Biochemist: The target is an acyl carrier protein from an unclassified Flavobacterium, with this sequence: MDKAEFIEKVKEQFLDPVDDLGFDDNFRDFGSYDSLTGMTIMVMIKDEFGYDITEADYRNQKTIQQLFDLVTSRTA

The starting minibinder is: SIRLERRPRPNSGRITLPLDGEEYEIDFLLHKGEPVIPEGFPAFRDGRPVDRYLSREDSERAKAAVLAELARQ

Backbone model:
Amino acid sequence: MDKAEFIEKVKEQFLDPVDDLGFDDNFRDFGSYDSLTGMTIMVMIKDEFGYDITEADYRNQKTIQQLFDLVTSRTA
Amino acid sequence: SIRLERRPRPNSGRITLPLDGEEYEIDFLLHKGEPVIPEGFPAFRDGRPVDRYLSREDSERAKAAVLAELARQ
């Protein structure tokens, strides 16, 4: 999965549309982000990459770029 | 007491249960029939986040409670 596909899948987890969310934005500042949004992103990563990301590792990522880099480094 | 409510967001809900003698509200997601409640996520009271973050034990107890309540419905 490339980065463009990844950010679209992340955006799909938001309850409200976040069309303006970019790779270098803090995604927790967009839309109505909440703990359930975070849970669905973690589940999407598990489903798409087979990676059981921990809350600690997830919490440390502020941007989609950082999250993508972490996920791809752990699943190479 | 233990109470479960479904949320408007698909495959999600909130479970209220006692943790260490006090009632807390904990958000959960259902994924392929299994509750998802990661440790480290915040607990709620009266619909607002409080200064309690779920331990592994808290998460496991909350997941068990979700499954038990779903089985009763």
């Amino acid at each position: 999965m490339d980065k463009a596909e990844f950010i679209e899948k992340v955006k799909e987890q938001f309850l409200d549309p976040v069309d303006d969310l970019g790779f270098d934005d803090n995604f927790r500042d967009f839309g109505s982000y909440d703990s359930l949004t975070g849970m669905t992103i973690m589940v999407m990563i598990k489903d798409e990459f087979g990676y059981d990301i921990t809350e600690a590792d997830y919490r440390n990522q502020k941007t989609i770029q950082q999250l993508f880099d972490l996920v791809t480094s752990r699943t190479a | 007491s233990i109470r479960l409510e479904r949320r408007p967001r698909p495959n999600s809900g909130r479970i209220t249960l006692p943790l260490d003698g006090e009632e807390y509200e904990i958000d959960f997601l259902l994924h392929k029939g299994e509750p998802v409640i990661p440790e480290g996520f915040p607990a709620f009271r009266d619909g607002r986040p409080v200064d309690r973050y779920l331990s592994r034990e808290d998460s496991e107890r909350a997941k068990a409670a979700v499954l038990a309540e779903l089985a009763r419905q």

How does it sit?

Structural biologist: The binder's Leu29, His31, Val36, Pro38 and Phe41 cover a largely hydrophobic target patch made of Met39, Thr40, Met42 and Val43. Around it, binder Asp27 hydrogen-bonds to target Ser35, while binder His31 and Lys32 engage target Asp47. Every structure and outcome here is computed, and none has been tested experimentally.

Biochemist: What happens with aspartate in place of the binder's Pro38?

Structural biologist: That loop proline rests on target Met39 and Met42. Predicted affinity is higher, and this variant becomes the parent, the design on which further substitutions are made. The pose shifts: Asp38 hydrogen-bonds to target Tyr33, binder Val36 gains Met39, and binder Ser12 and Asp27 draw away from target Leu36. The new polar anchor probably outweighs the lost packing.

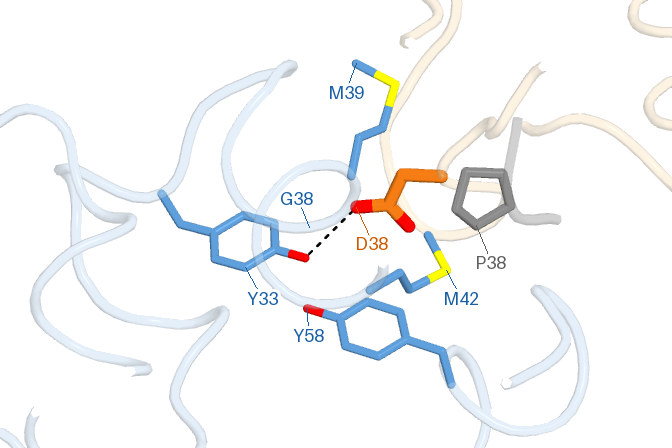
Aspartate in place of Pro38 near target Tyr33, Met39 and Met42, with the old side chain gray, the new one orange and target residues blue. Each close-up shows one of several predicted models, with close polar atoms joined by dashes; only those that persist from model to model count as bonds in the text.

Biochemist: And glutamine in place of both binder Val36 and Asp38?

Structural biologist: Val36, on the third strand, lies against target Met39 and Met42, and Asp38 holds Tyr33. Predicted affinity falls sharply, and no reliable pose emerges. Losing a hydrophobic contact or the carboxylate could each be costly, but their effects can't be separated.

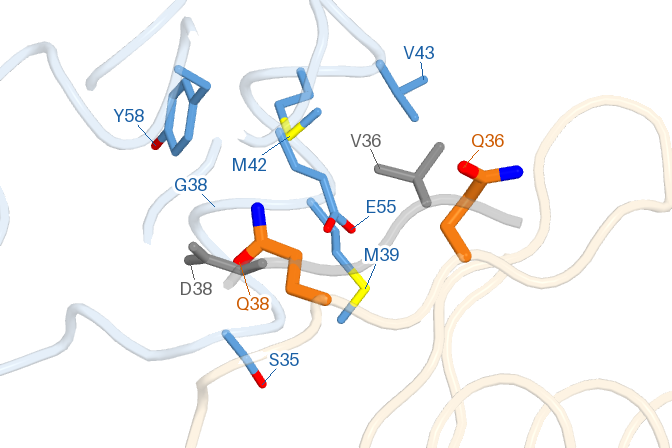
Glutamine in place of Val36 and Asp38, near target Met39, Met42 and Val43.

Biochemist: What about arginine in place of binder Ser12, with tyrosine in place of Phe28?

Structural biologist: Both are strand residues, Ser12 just grazing target Leu36 and Phe28 grazing Met39. The pair raises predicted affinity and is carried forward. Arg12 packs against Leu36, Tyr28 stays marginal, and binder Asp27 gains contact with Met39. Arginine's long aliphatic stem plausibly suits the leucine, though neither substitution can be credited alone.

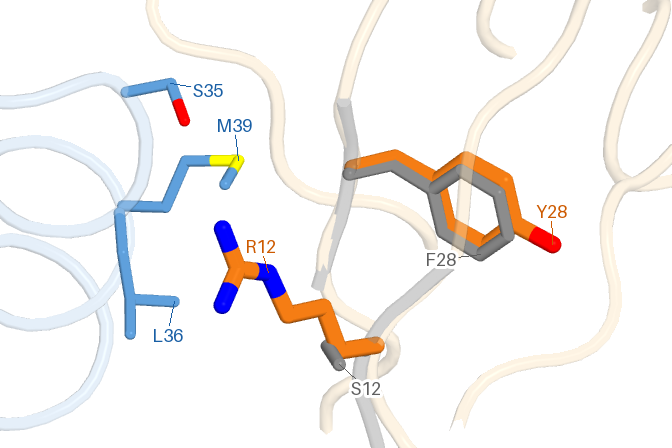
Arginine in place of Ser12 and tyrosine in place of Phe28, near target Ser35, Leu36 and Met39.

Biochemist: Arginine in place of the binder's Glu5?

Structural biologist: Glu5 sits in a loop, with no lasting target contact. Predicted affinity rises, so Arg5 joins the parent. It makes no stable contact either, leaving the gain unexplained by the interface. Long-range attraction to this acidic target is one possibility.

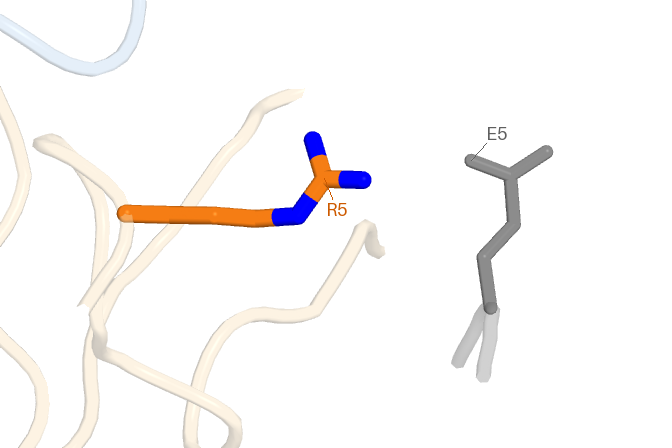
Arginine in place of Glu5, with no target residue close enough to draw.

Biochemist: How does glutamate in place of binder Gly40 fare, alongside leucine in place of Phe44?

Structural biologist: Both lie in a loop, where Gly40 brushes target Arg28 and Arg59 and Phe44 rests on Ser35. This variant has lower predicted affinity. Glu40 packs against both arginines and forms a salt bridge with Arg59, while Leu44 loses hold of the target. The bridge apparently can't repay the loss of the glycine, the ring or both.

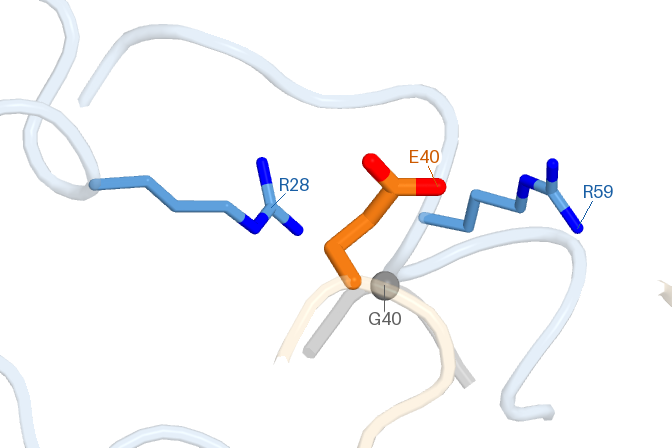
Glutamate in place of Gly40, beside target Arg28 and Arg59.

Biochemist: What does glutamine in place of binder Phe41 do?

Structural biologist: The phenylalanine covers the target's loop at Tyr33, Asp34 and Ser35. Predicted affinity is far lower. Of those, Gln41 keeps only Ser35, and other contacts go too, including binder Glu39's packing against target Arg59. A flexible polar side chain seems a poor replacement for a broad, flat ring.

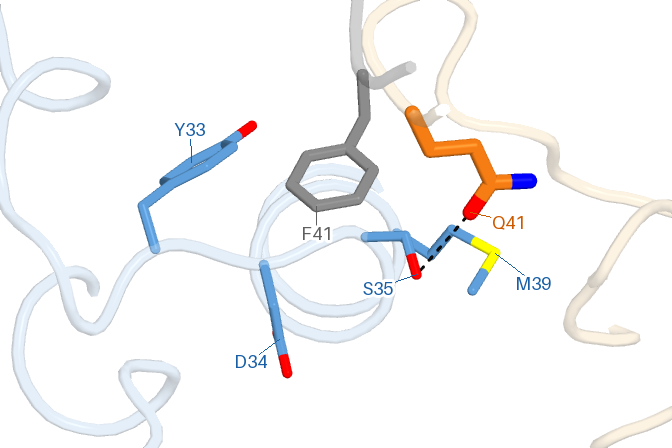
Glutamine in place of Phe41, near target Tyr33, Asp34 and Ser35.

Biochemist: And phenylalanine in place of binder Arg7?

Structural biologist: In the parent, this loop arginine lies on target Leu15 and Leu36 and forms a salt bridge with Asp34. Predicted affinity goes down. Phe7 meets target Thr40 instead. Arginine probably fits because it offers both a nonpolar stem for the leucines and a charge for the aspartate.

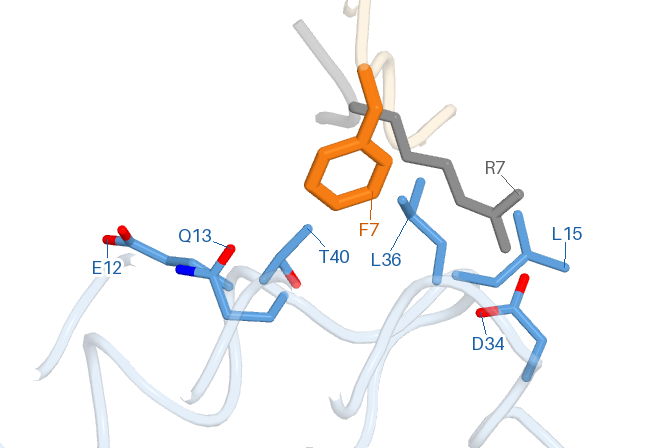
Phenylalanine in place of Arg7, near target Leu15, Asp34, Leu36 and Thr40.

Biochemist: Suppose proline goes back in place of binder Asp38?

Structural biologist: Asp38 bonds to target Tyr33 and sits against target Gly38. The reversal brings a large drop in predicted affinity. The pose shifts, Pro38 returns to Met39 and Met42, and binder Asp27 loses its packing on Ser35 and Met39. This supports the idea that the aspartate sets how the binder sits.

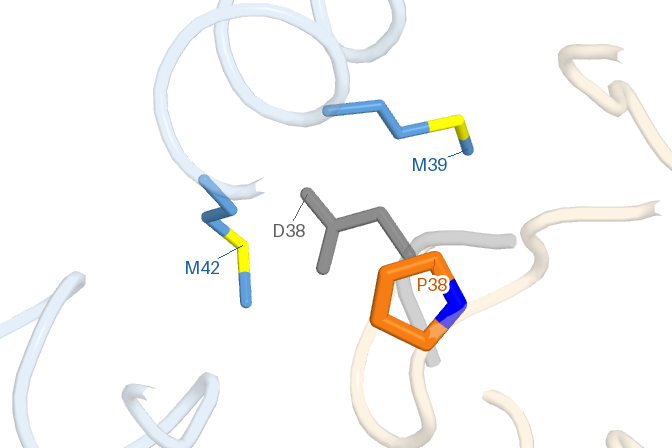
Proline in place of Asp38 near target Met39 and Met42, with the old binder laid onto the new pose.

Biochemist: Tyrosine in place of binder Gly40?

Structural biologist: The glycine only skims target Arg28 and Arg59. Predicted affinity comes out much lower. Tyr40 finds no stable contact, and although binder Lys32 gains a salt bridge to target Asp47, binder Asp38 loses its bond to Tyr33 and Glu39 its bridge to Arg59. The ring probably distorts the loop carrying those two.

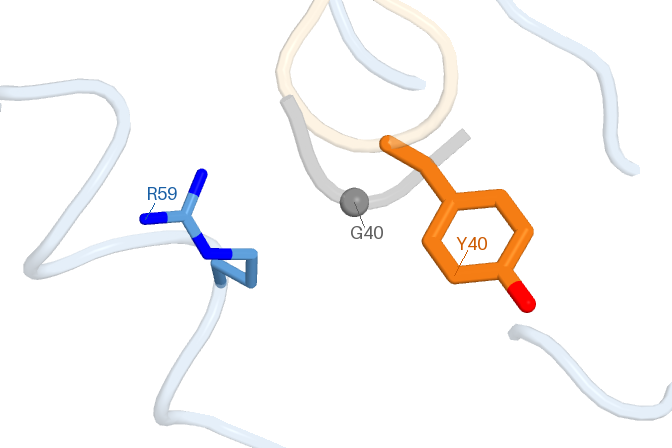
Tyrosine in place of Gly40, near target Arg59.

Biochemist: What about glutamine in place of binder Glu39?

Structural biologist: This loop glutamate packs against target Glu55 and Arg59, forming a salt bridge with the arginine. There is a steep fall in predicted affinity. Gln39 keeps the packing and adds a hydrogen bond to the backbone of target Ala56, but the bridge is gone. With the shape so similar, charge is probably what matters.

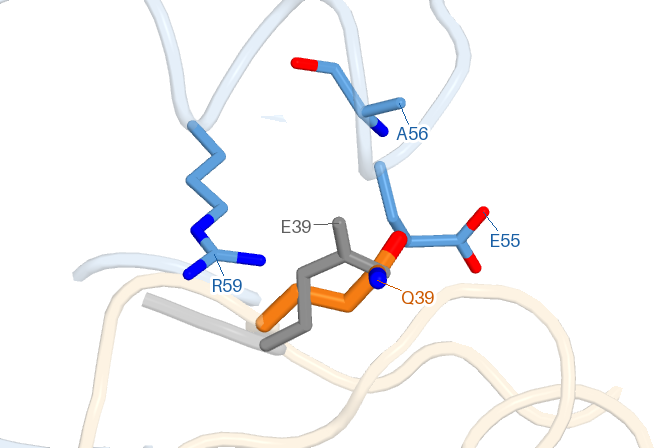
Glutamine in place of Glu39, near target Glu55, Ala56 and Arg59.

Biochemist: And lysine in place of binder His31, with proline in place of Glu39?

Structural biologist: His31, on the second strand, touches target Val43 and Lys46 and hydrogen-bonds to Asp47, while Glu39 pairs with Arg59. Predicted affinity is far lower, and the binder has no dependable placement. Losing Glu39's charge might be enough, so this says little about Lys31 itself.

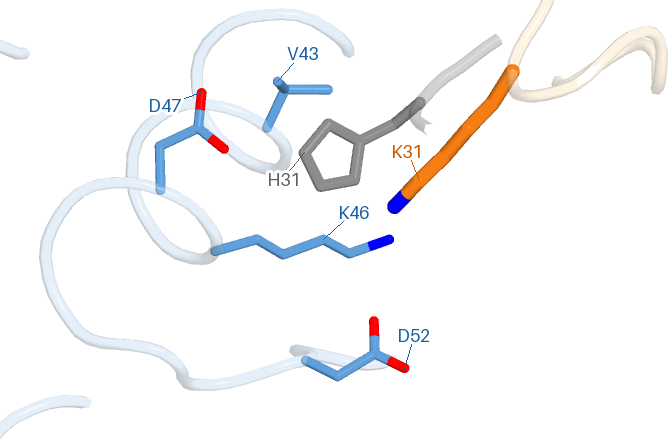
Lysine in place of His31, near target Val43, Lys46 and Asp47.

Biochemist: How about tryptophan in place of binder Gly40?

Structural biologist: Again the parent has only glancing contact with target Arg28 and Arg59 there. The substitution lowers predicted affinity greatly. Trp40 lies against Arg28, but neighboring binder Glu39 loses its packing on Arg59. As with tyrosine, the loop seems unable to take the bulk.

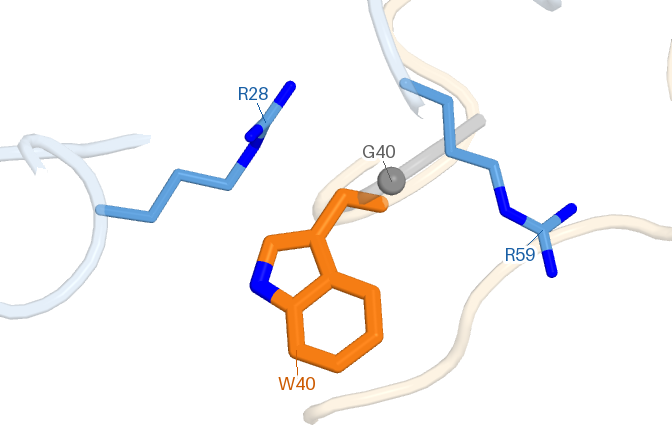
Tryptophan in place of Gly40, beside target Arg28 and Arg59.

Biochemist: Serine in place of binder Asp27?

Structural biologist: From the second strand, Asp27 hydrogen-bonds to target Ser35 and touches Met39. Predicted affinity drops a long way, with no trustworthy pose to inspect. Serine is shorter and uncharged, so it presumably can't reproduce the carboxylate's hold on Ser35.

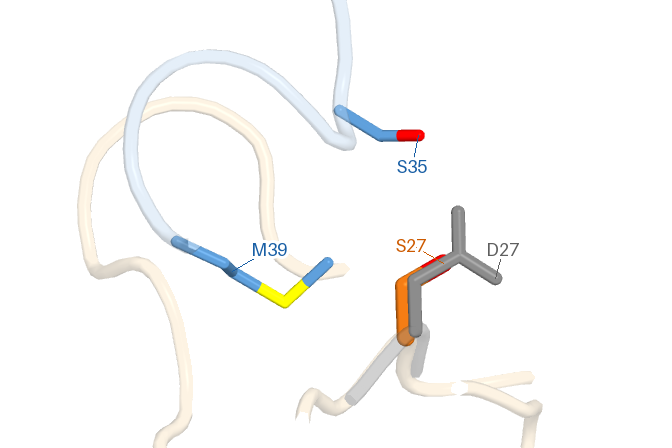
Serine in place of Asp27 near target Ser35 and Met39, with the variant laid onto the earlier pose.

Biochemist: What comes of phenylalanine in place of binder Lys63?

Structural biologist: Lys63 reaches from the binder's helix to form a salt bridge with target Glu55. The result is lower predicted affinity. Phe63 makes no lasting contact. Binder Glu60 also ceases to sit near the like-charged Glu55, but that relief apparently doesn't make up for the missing bridge.

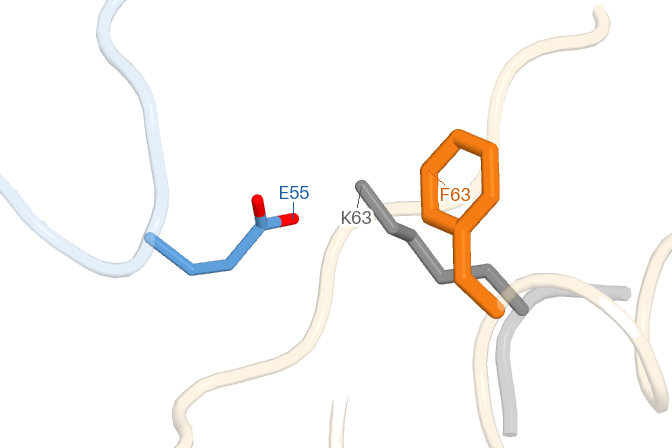
Phenylalanine in place of Lys63, near target Glu55.

Biochemist: And tyrosine in place of binder Arg12, together with asparagine in place of Phe44?

Structural biologist: Arg12 rests on target Leu36, and Phe44 on Ser35. Predicted affinity is much reduced. The pose shifts, Tyr12 meets target Met39, Asn44 has no stable partner, and binder Asp38 and Phe41 both lose Tyr33. That disruption may explain the drop, though either substitution could be responsible.

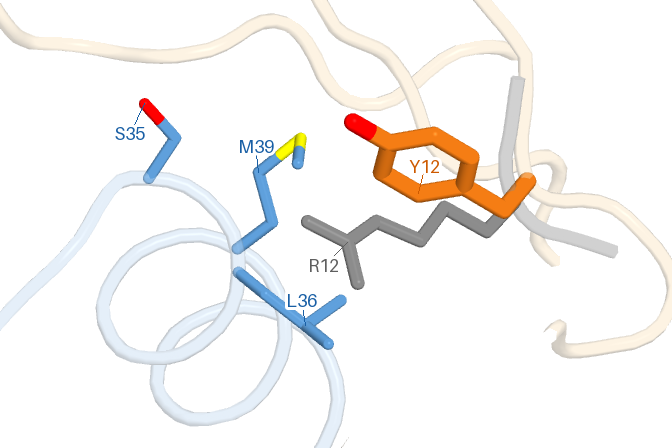
Tyrosine in place of Arg12, near target Ser35, Leu36 and Met39.

Biochemist: Isoleucine in place of binder Tyr28?

Structural biologist: The tyrosine hardly reaches target Met39. Predicted affinity falls heavily. Ile28 is just as marginal, and binder Asp27 loses its Met39 contact. So small a change hardly explains the result; perhaps the ring supports the binder's own fold.

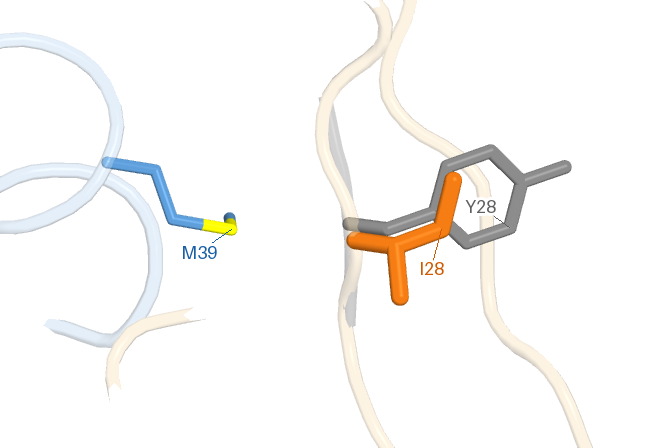
Isoleucine in place of Tyr28, near target Met39.

Biochemist: What about proline in place of binder Gly40?

Structural biologist: The glycine sits at the fringe of target Arg28 and Arg59. This variant is far lower in predicted affinity and yields no convincing pose. Every replacement here has accompanied a loss, suggesting that the loop needs glycine's small size or backbone freedom.

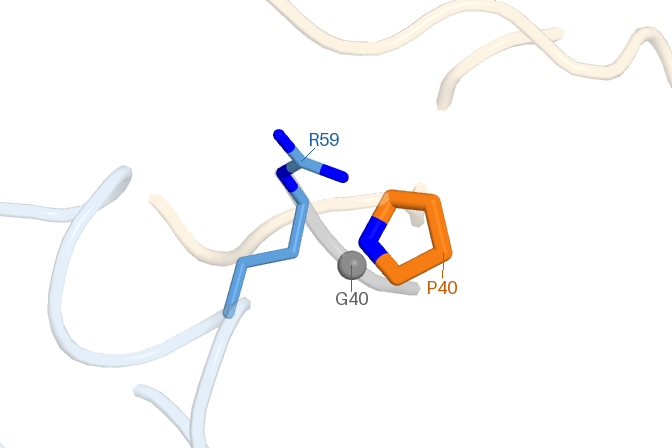
Proline in place of Gly40, near target Arg59.

Biochemist: And leucine in place of both binder Phe41 and Phe44?

Structural biologist: Phe41 spans target Tyr33, Asp34 and Ser35, and Phe44 also touches Ser35. Predicted affinity declines. Leu41 keeps Tyr33 and Ser35, Leu44 loses contact, and binder Arg6 picks up target Gln13, Leu15 and Asp34. The loss is milder than with Gln41, suggesting that a hydrophobic side chain partly replaces the ring, though the paired substitutions blur the comparison.

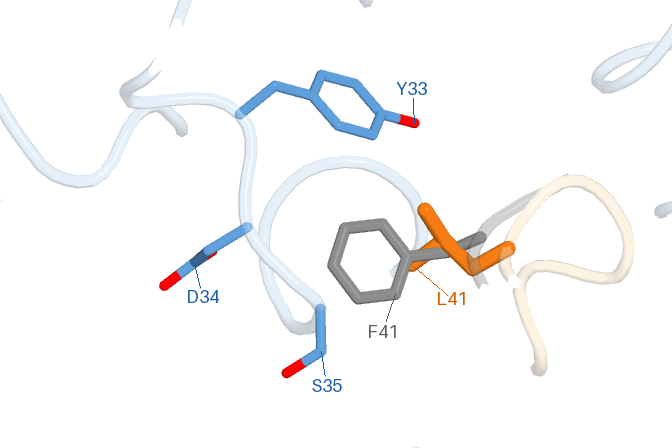
Leucine in place of Phe41, near target Tyr33, Asp34 and Ser35.

Biochemist: Which design is best overall?

Structural biologist: The parent carrying Arg5, Arg12, Tyr28 and Asp38. Its interface is confidently modelled, and its predicted affinity is far higher than the starting design's. Its sequence is: SIRLRRRPRPNRGRITLPLDGEEYEIDYLLHKGEPVIDEGFPAFRDGRPVDRYLSREDSERAKAAVLAELARQ

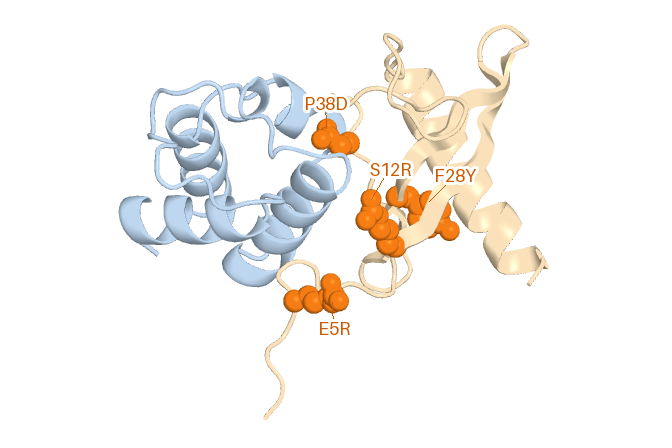
The final complex, with the target pale blue, the binder pale orange and side chains that differ from the start as orange spheres.

Biochemist: So what does this target want from a binder?

Structural biologist: The predictions favor a hydrophobic center ringed by specific polar partners. Binder Leu29 and Val36 cover target Leu36, Met39 and Met42, with His31 reaching Val43 and Asp47, though none of these binder residues was varied alone. The clearest preferences are for binder carboxylates: Asp27 for target Ser35, Asp38 for Tyr33 and Glu39 for Arg59. An aromatic ring at binder position 41 suits the target's Tyr33 loop, and binder Arg7 and Lys63 supply positive charges for Asp34 and Glu55.

With little or no direct contact, the binder also does best with Gly40, Tyr28 and Arg5. Arg12 and Phe44 look worth keeping, on evidence from paired substitutions only. The predictions argue against removing those carboxylates, trading salt bridges for aromatic rings, making position 41 polar, or putting bulk or proline at position 40.